A binder for this site on the bacterial ribonuclease VapC has to match a chemically mixed, mostly helical surface. Carboxylates, basic side chains, hydrophobic groups and stretches rich in alanine and glycine lie close together, and any polar group that gets covered needs a partner to replace the water it loses.

Target sequence: MATKVIDSWALMALFNEEPAADAVEKLLHAATAGRHDLLMTVVNWGEIYYTALRRGGDASAKAIAADIAQMPITLVPIESSNLDFVRQAAVFKATKKLSYADCFAAALAKLRKAELVTGDKEFSAVERDIKINWLETSRA

Starting binder, a helical minibinder of 74 residues: MMQYEKFYEALRPVYREYYRVRREYHEYAAKYGEDENDPIFRALKAAYEELKAEARGGWALYLRLAREEKAALQ

The predicted pose of the binder on its target:
């Protein structure tokens, strides 16, 4: 069973009905059916939360968090007892033009030998390091 | 096609409308307040609560159908 990583960009595309929404919805359905494991870092979860908080306040953030909790997504923690995850994210931050949150998504994909599913083109900086499944970003 | 997959296809547009209305409702309430005397707020709240119930009820049924069909294959 394949393991896949999504970032905040992917879920926000679904919630905002962007061109990638259909593909993200199918990814969630396939995970529910048991066809793959779907992972997201707690840092990317935090990005979704603060974006919702900024746009719609506490109630919006809590509603989105409740909806994510029902999705077939495993949240991957950051723990001081296992610094390999943080170390890999730091290596990407030091050597690539990526936000630190994006570095955690890339690090997770690298360490789990999982494809990263995103439409955030800044991840092109790590295409030689991880497999990226690119979501649609443009309109016809 | 498995029965839960057919149900999933029927549920998709409900969830899409729910996400849109959830966003509109919360952004409106954050900008203008939760004023029950505001007819726009009342309309958005009513639409949001109705779609939330429909979407979450549908999702619960979808999950139940998926479990039942997987159990029947074993």
């Amino acid at each position: 069973m394949a393991t896949k990583v999504i970032d905040s960009w992917a879920l926000m595309a679904l919630f905002n009905e962007e061109p990638a929404a259909d593909a993200v919805e199918k990814l969630l359905h396939a995970a529910t059916a048991g066809r793959h494991d779907l992972l997201m870092t707690v840092v990317n979860w935090g990005e979704i939360y603060y974006t919702a908080l900024r746009r719609g306040g506490d109630a919006s953030a809590k509603a989105i968090a409740a909806d994510i909790a029902q999705m077939p997504i495993t949240l991957v923690p950051i723990e001081s007892s296992n610094l390999d995850f943080v170390r890999q994210a730091a290596v990407f931050k030091a050597t690539k033009k990526l936000s630190y949150a994006d570095c955690f998504a890339a690090a997770l994909a690298k360490l789990r030998k999982a494809e990263l599913v995103t439409g955030d083109k800044e991840f092109s900086a790590v295409e030689r390091d991880i497999k990226i499944n690119w979501l649609e970003t443009s309109r016809a | 096609m498995m029965q839960y997959e057919k149900f999933y296809e029927a549920l998709r547009p409900v969830y899409r409308e729910y996400y849109r209305v959830r966003r509109e409702y919360h952004e409106y309430a954050a900008k203008y307040g939760e004023d029950e005397n505001d007819p726009i707020f009342r309309a958005l709240k009513a639409a949001y609560e109705e779609l939330k119930a429909e979407a979450r009820g549908g999702w619960a049924l979808y999950l139940r159908l998926a479990r039942e069909e997987k159990a029947a294959l074993q």

All structures and binding outcomes here are computed predictions, not laboratory measurements. Each mutant is compared with the reference, the best design so far, which at first is the starting binder. Mutations are always in the binder, and target residues are identified as such.

If Y18H is introduced, binding is predicted to weaken. Y18, on the binder's first helix, lies against target D67 and hydrogen bonds to it. The shorter histidine may fail to reach that carboxylate, but the mutant cannot be placed reliably on the target, so its contacts are unknown.

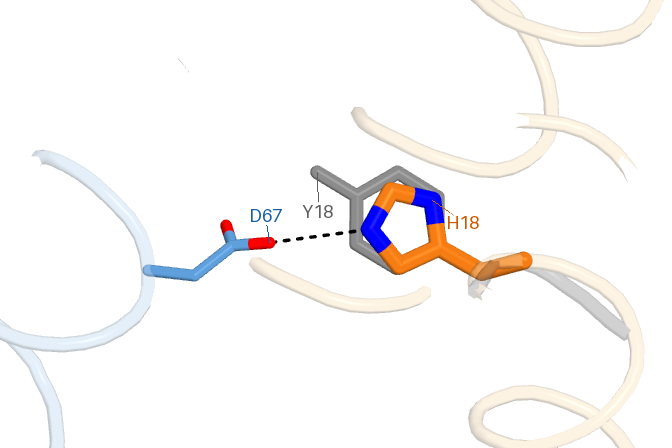
Y18H beside target D67, with the old side chain in gray, the new one in orange and the target in blue. Only one of the repeated predictions is pictured each time, with dashes for its possible hydrogen bonds; the text counts only contacts that most of the models share.

In this model, H26F appears to leave the binder no better or worse at binding. Either ring rests on target A59 and S60, which suggests that the histidine nitrogens contribute little here. The reference keeps H26.

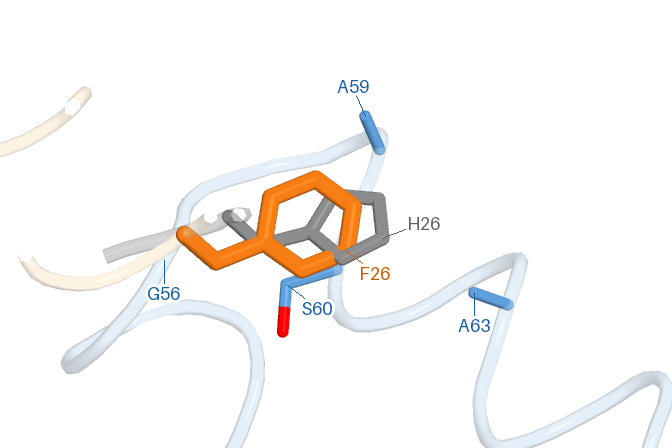
H26F with target G56, A59, S60 and A63.

For the R16K+Y19A mutant, we'd expect weaker binding than the reference's. R16 forms salt bridges to target D22 and E25 and touches target A21, while Y19 covers target L14 and F15. The mutant has no dependable bound structure. Lysine keeps the charge whereas alanine removes a whole ring, making Y19A the likelier cause, though this pair cannot separate them.

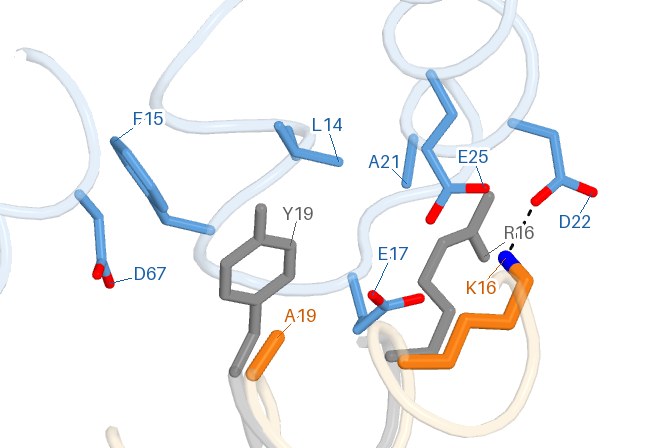
R16K+Y19A with target residues including L14, F15, A21, D22 and E25.

With R23L introduced, predicted binding stays about the same. R23 donates a hydrogen bond to the backbone of target F15, whereas leucine only grazes target N16 and R55. New salt bridges, from R16 to target E17 and from E27 to target R55, may offset the loss. The mutation is not kept.

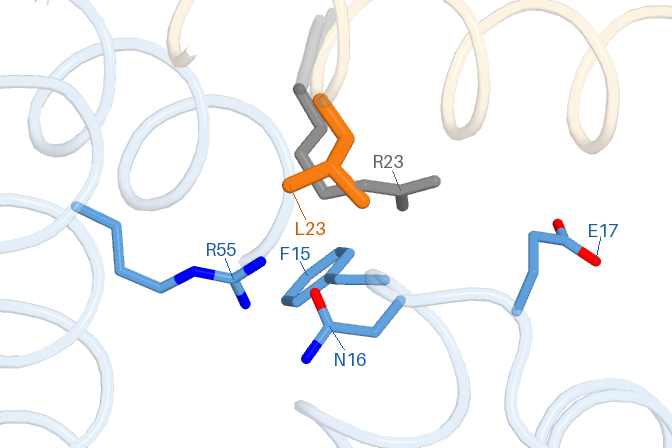
R23L with target F15, N16, E17 and R55.

In this model, Y19E appears to make the binder far worse at binding, and no convincing complex emerges. A carboxylate replaces the ring that covers target L14 and F15. This probably both removes hydrophobic contact and puts a charge where shedding water is costly.

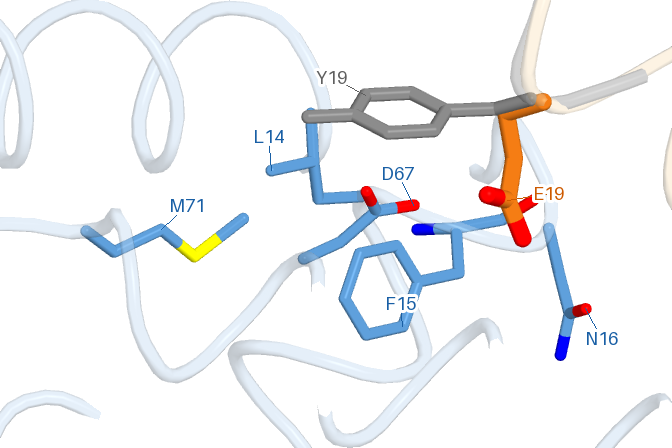
Y19E laid onto the reference's pose, with target L14, F15, N16, D67 and M71.

For R22D+R23L, we'd expect binding to be weaker than the reference's. The mutations remove the arginines that pair with target D67 and the target F15 backbone, and the mutant's placement is uncertain. Since R23L alone is tolerated, the likely culprit is R22D, which would set one negative charge against another.

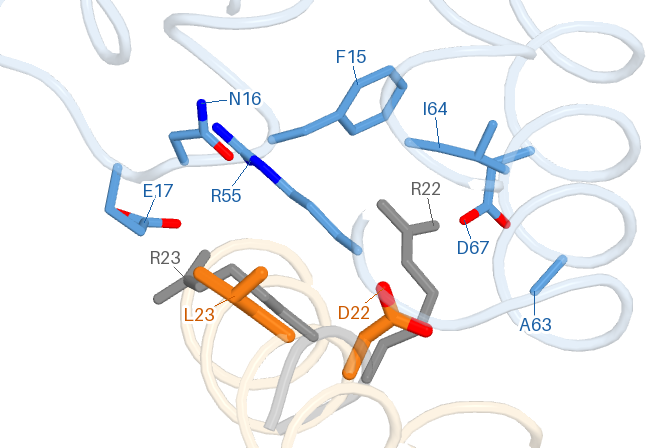
R22D+R23L with target residues including F15, E17, I64 and D67.

If H26S is introduced, modelled binding weakens. Serine hydrogen bonds to target S60, and R22 gains contact with target I64, but the ring's packing against target A59 and S60 is gone. Given that phenylalanine is tolerated, covering this surface seems to matter more than bonding to it.

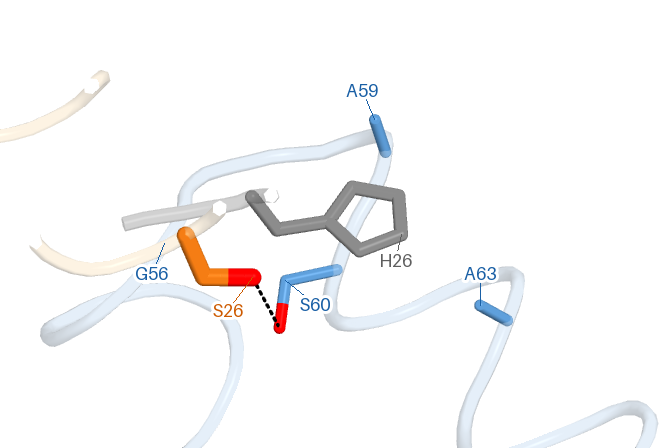
H26S with target G56, A59, S60 and A63.

In this model, R22W appears to leave the binder worse at binding. Tryptophan is bulky and neutral, so it cannot reproduce the salt bridge from R22 to target D67. That loss is a plausible cause, although the model offers no trustworthy arrangement to inspect.

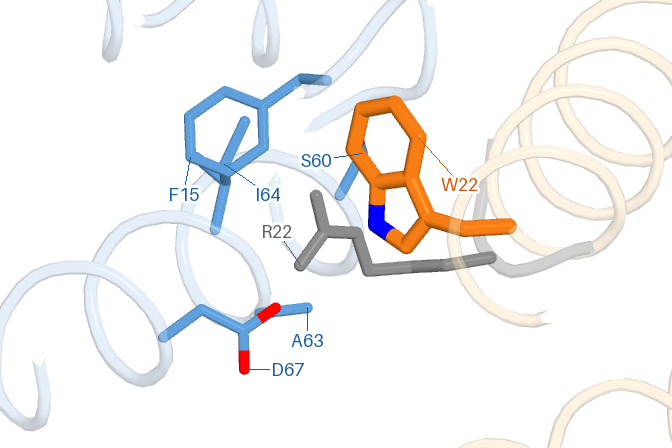
R22W with target F15, S60, A63, I64 and D67.

For the A30T mutant, we'd expect weaker binding than the reference's. A30 sits against target G56, where the lack of a side chain lets the binder approach the backbone. Threonine branches close to its own backbone and may fit poorly or unsettle the helix, but the complex is too uncertain to tell.

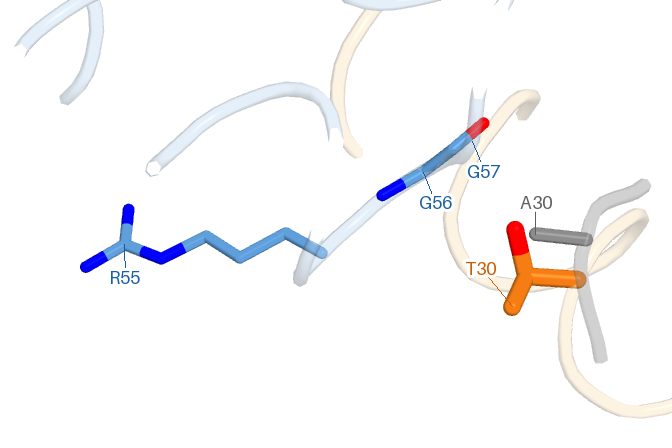
A30T with target R55, G56 and G57.

If Y8F is introduced, binding is predicted to improve greatly. The ring still lies on target E25 and H29, but its hydrogen bond to the target E25 backbone disappears. Elsewhere, E5 now touches target H29 and R22 touches target I64. The hydroxyl may cost more to bury than its bond repays, or hold the helix in a less favorable position; the contacts alone do not explain so large a gain. This mutant becomes the reference.

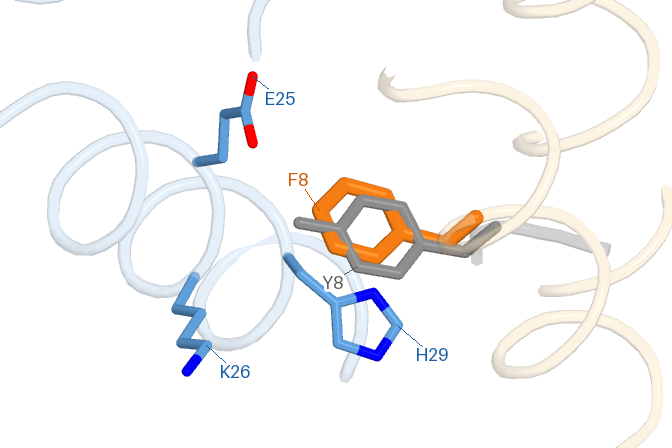
Y8F with target E25, K26 and H29.

In this model, Y18I+R20K appears to leave the binder far worse at binding, with no well-defined position on the target. Isoleucine cannot make the hydrogen bond from Y18 to target D67. R20 engages target E17 through a backbone hydrogen bond, which lysine might preserve. Together with Y18H, this points toward the lost tyrosine, though neither mutation is tested alone.

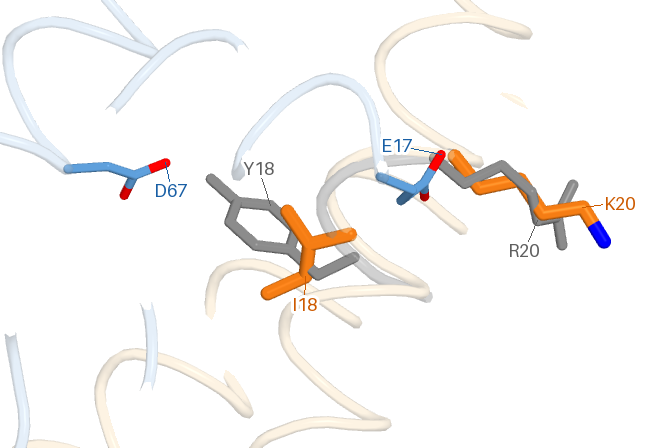
Y18I+R20K laid onto the reference's pose, with target E17 and D67.

For H26F, now in the presence of F8, we'd expect binding on par with the reference's. Phenylalanine keeps the contact with target A59 and S60 and extends to target A63, while A30 loses touch with target G56. These shifts may cancel, and H26 stays.

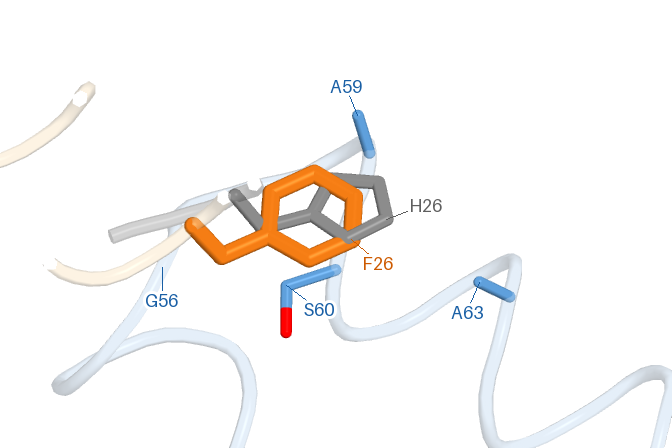
H26F in the F8 background, with target G56, A59, S60 and A63.

If R22W is introduced into this reference, predicted binding weakens sharply. Arginine lies along target I64 and pairs with target D67. Tryptophan contacts target A52, S60 and I64, and R23 picks up target N16, but the salt bridge from position 22 is lost. Extra packing seems a poor substitute for that charge pair.

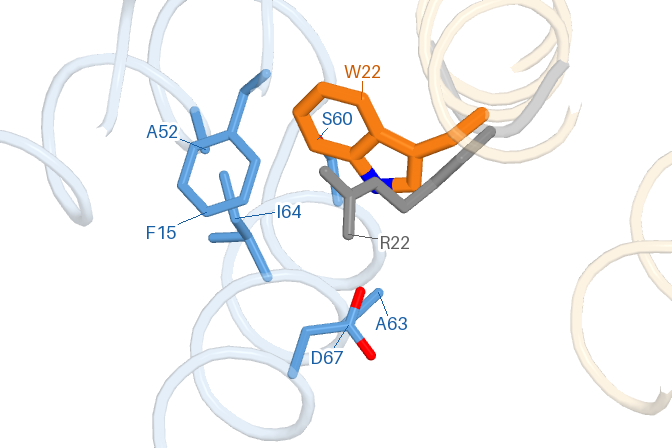
R22W with target F15, A52, S60, A63, I64 and D67.

In this model, A30H appears to make the binder better at binding. Alanine reaches only target G56, whereas histidine spreads across target R55, G56 and G57 at the end of a helix. A flat ring can plausibly lie over this exposed backbone in a way that the short, branched threonine cannot. A30H joins Y8F in the reference.

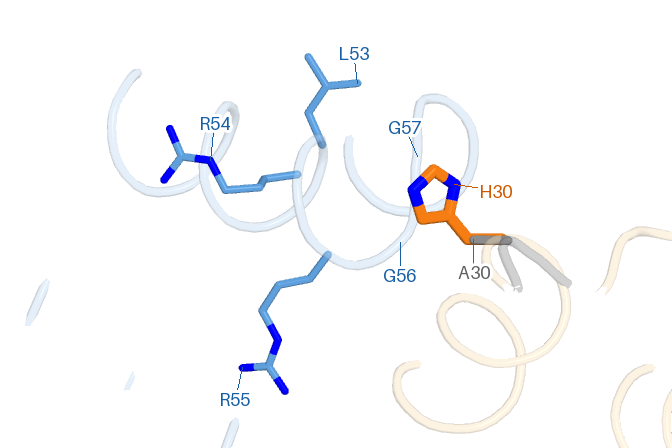
A30H with target L53, R54, R55, G56 and G57.

For the R16K mutant, we'd expect binding to match the reference's. Lysine preserves the salt bridges to target D22 and E25, so either positive side chain seems adequate. This adds to the suspicion that Y19A causes the loss in R16K+Y19A, although the background differs. R16 is retained.

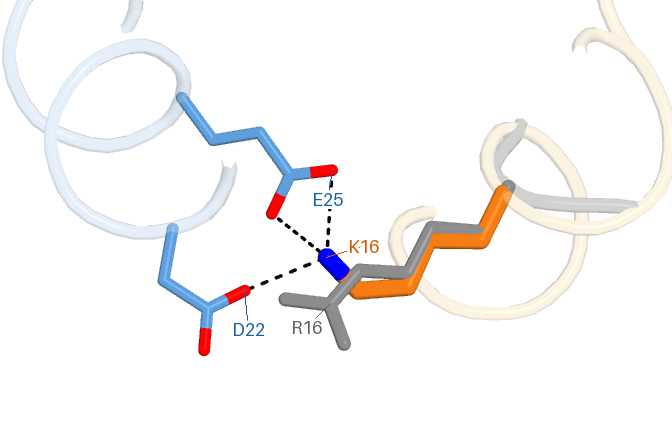
R16K with target D22 and E25.

If R20S+R56P is introduced, binding is predicted to become much weaker. Serine only brushes target E17, where R20 has a backbone hydrogen bond. On the second helix, R56 pairs with target D67 and bonds to the target A63 backbone, while proline makes no lasting contact. Y18 also loses target D67, and Y19 loses target L14. New contacts appear from R22 to target A63, H30 to the target R54 backbone and W59 to target L28. Such scattered changes suggest a shifted binder, perhaps because proline distorts the helix, but R20S may share the blame.

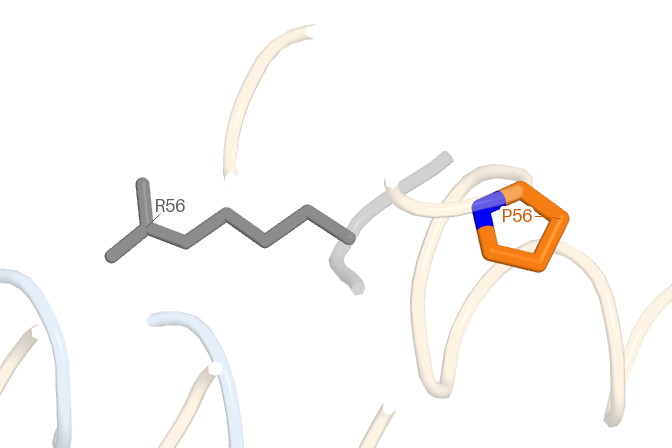
R56P, with the old binder laid onto the new pose and no target residue near enough to draw.

In this model, Y19L+E27W appears to leave binding essentially unchanged. Leucine covers target L14 and F15 as tyrosine does, consistent with a need for hydrophobic bulk. Tryptophan hardly meets target R55, giving up the packing and salt bridge of E27. Meanwhile, R20 trades its backbone bond for a salt bridge with target E17, R16 leans on target E25 and R23 on target N16. Opposing effects could be hidden in the pair, and neither mutation is kept.

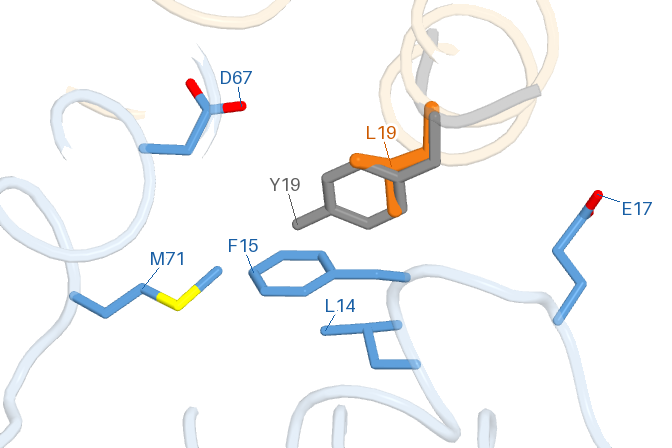
Y19L with target L14, F15, E17, D67 and M71.

For H30Y+W59L, we'd expect stronger binding than the reference's. Tyrosine covers target R55, G56 and G57, as histidine does. On the second helix, leucine stays against target Q70 but lacks tryptophan's hydrogen bond to its backbone. Y4 gains hydrogen bonds to target H29 and the target A33 backbone, while those from R20 to target E17, R56 to target A63 and K70 to target T32 are lost. The binder may be seating differently, and the gain cannot be assigned to either mutation. Both are carried forward.

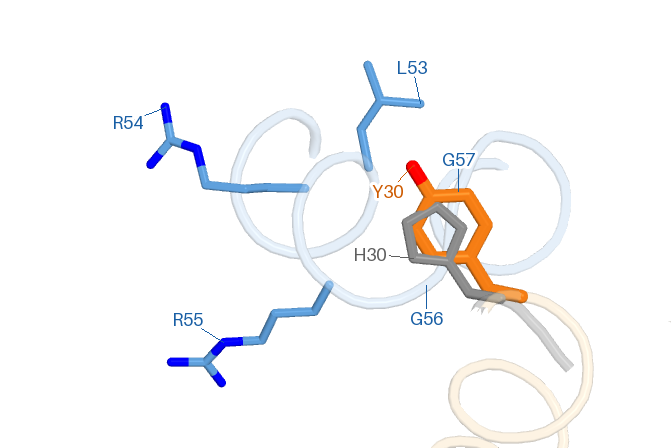
H30Y with target L53, R54, R55, G56 and G57.

The best design overall is the starting binder with Y8F+A30Y+W59L. Its interface is modelled with confidence, and its predicted binding is far better than the start's.

Final sequence: MMQYEKFFEALRPVYREYYRVRREYHEYAYKYGEDENDPIFRALKAAYEELKAEARGGLALYLRLAREEKAALQ

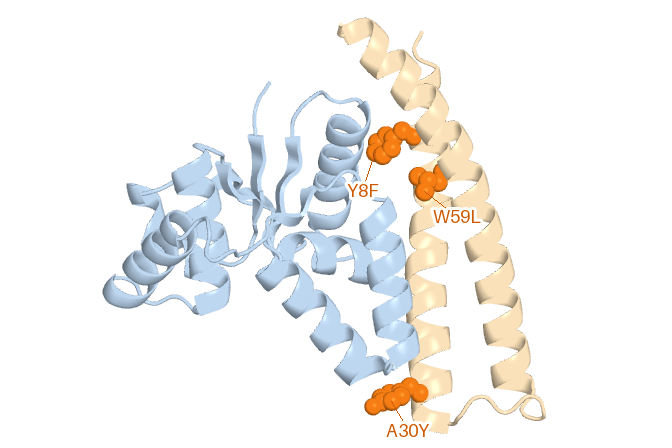
The final complex, with the target in pale blue, the binder in pale orange and the side chains that differ from the start as orange spheres.

The predictions favor a binder that meets this target's acidic residues with positive charges and hydrogen bond donors. Y18, R22 and R56 converge on target D67, and every mutant that alters one of them fares worse. R12 and R16 face target D22 and E25, with lysine also acceptable at position 16.

For packing, they favor phenylalanine over tyrosine at position 8, beside target E25 and H29, and hydrophobic bulk such as tyrosine or leucine at 19, over target L14 and F15. Rings suit the target's small residues: histidine or phenylalanine at binder position 26, and histidine or tyrosine at 30. Leucine at 59 is supported only alongside Y30, and positions 23 and 27 seem more forgiving.

The predictions argue against an acid at 19, an acid or tryptophan at 22, replacing Y18, serine at 26 and threonine at 30. Alanine at 19 and proline at 56 also look unfavorable, though, like the acid at 22, they are seen only in double mutants.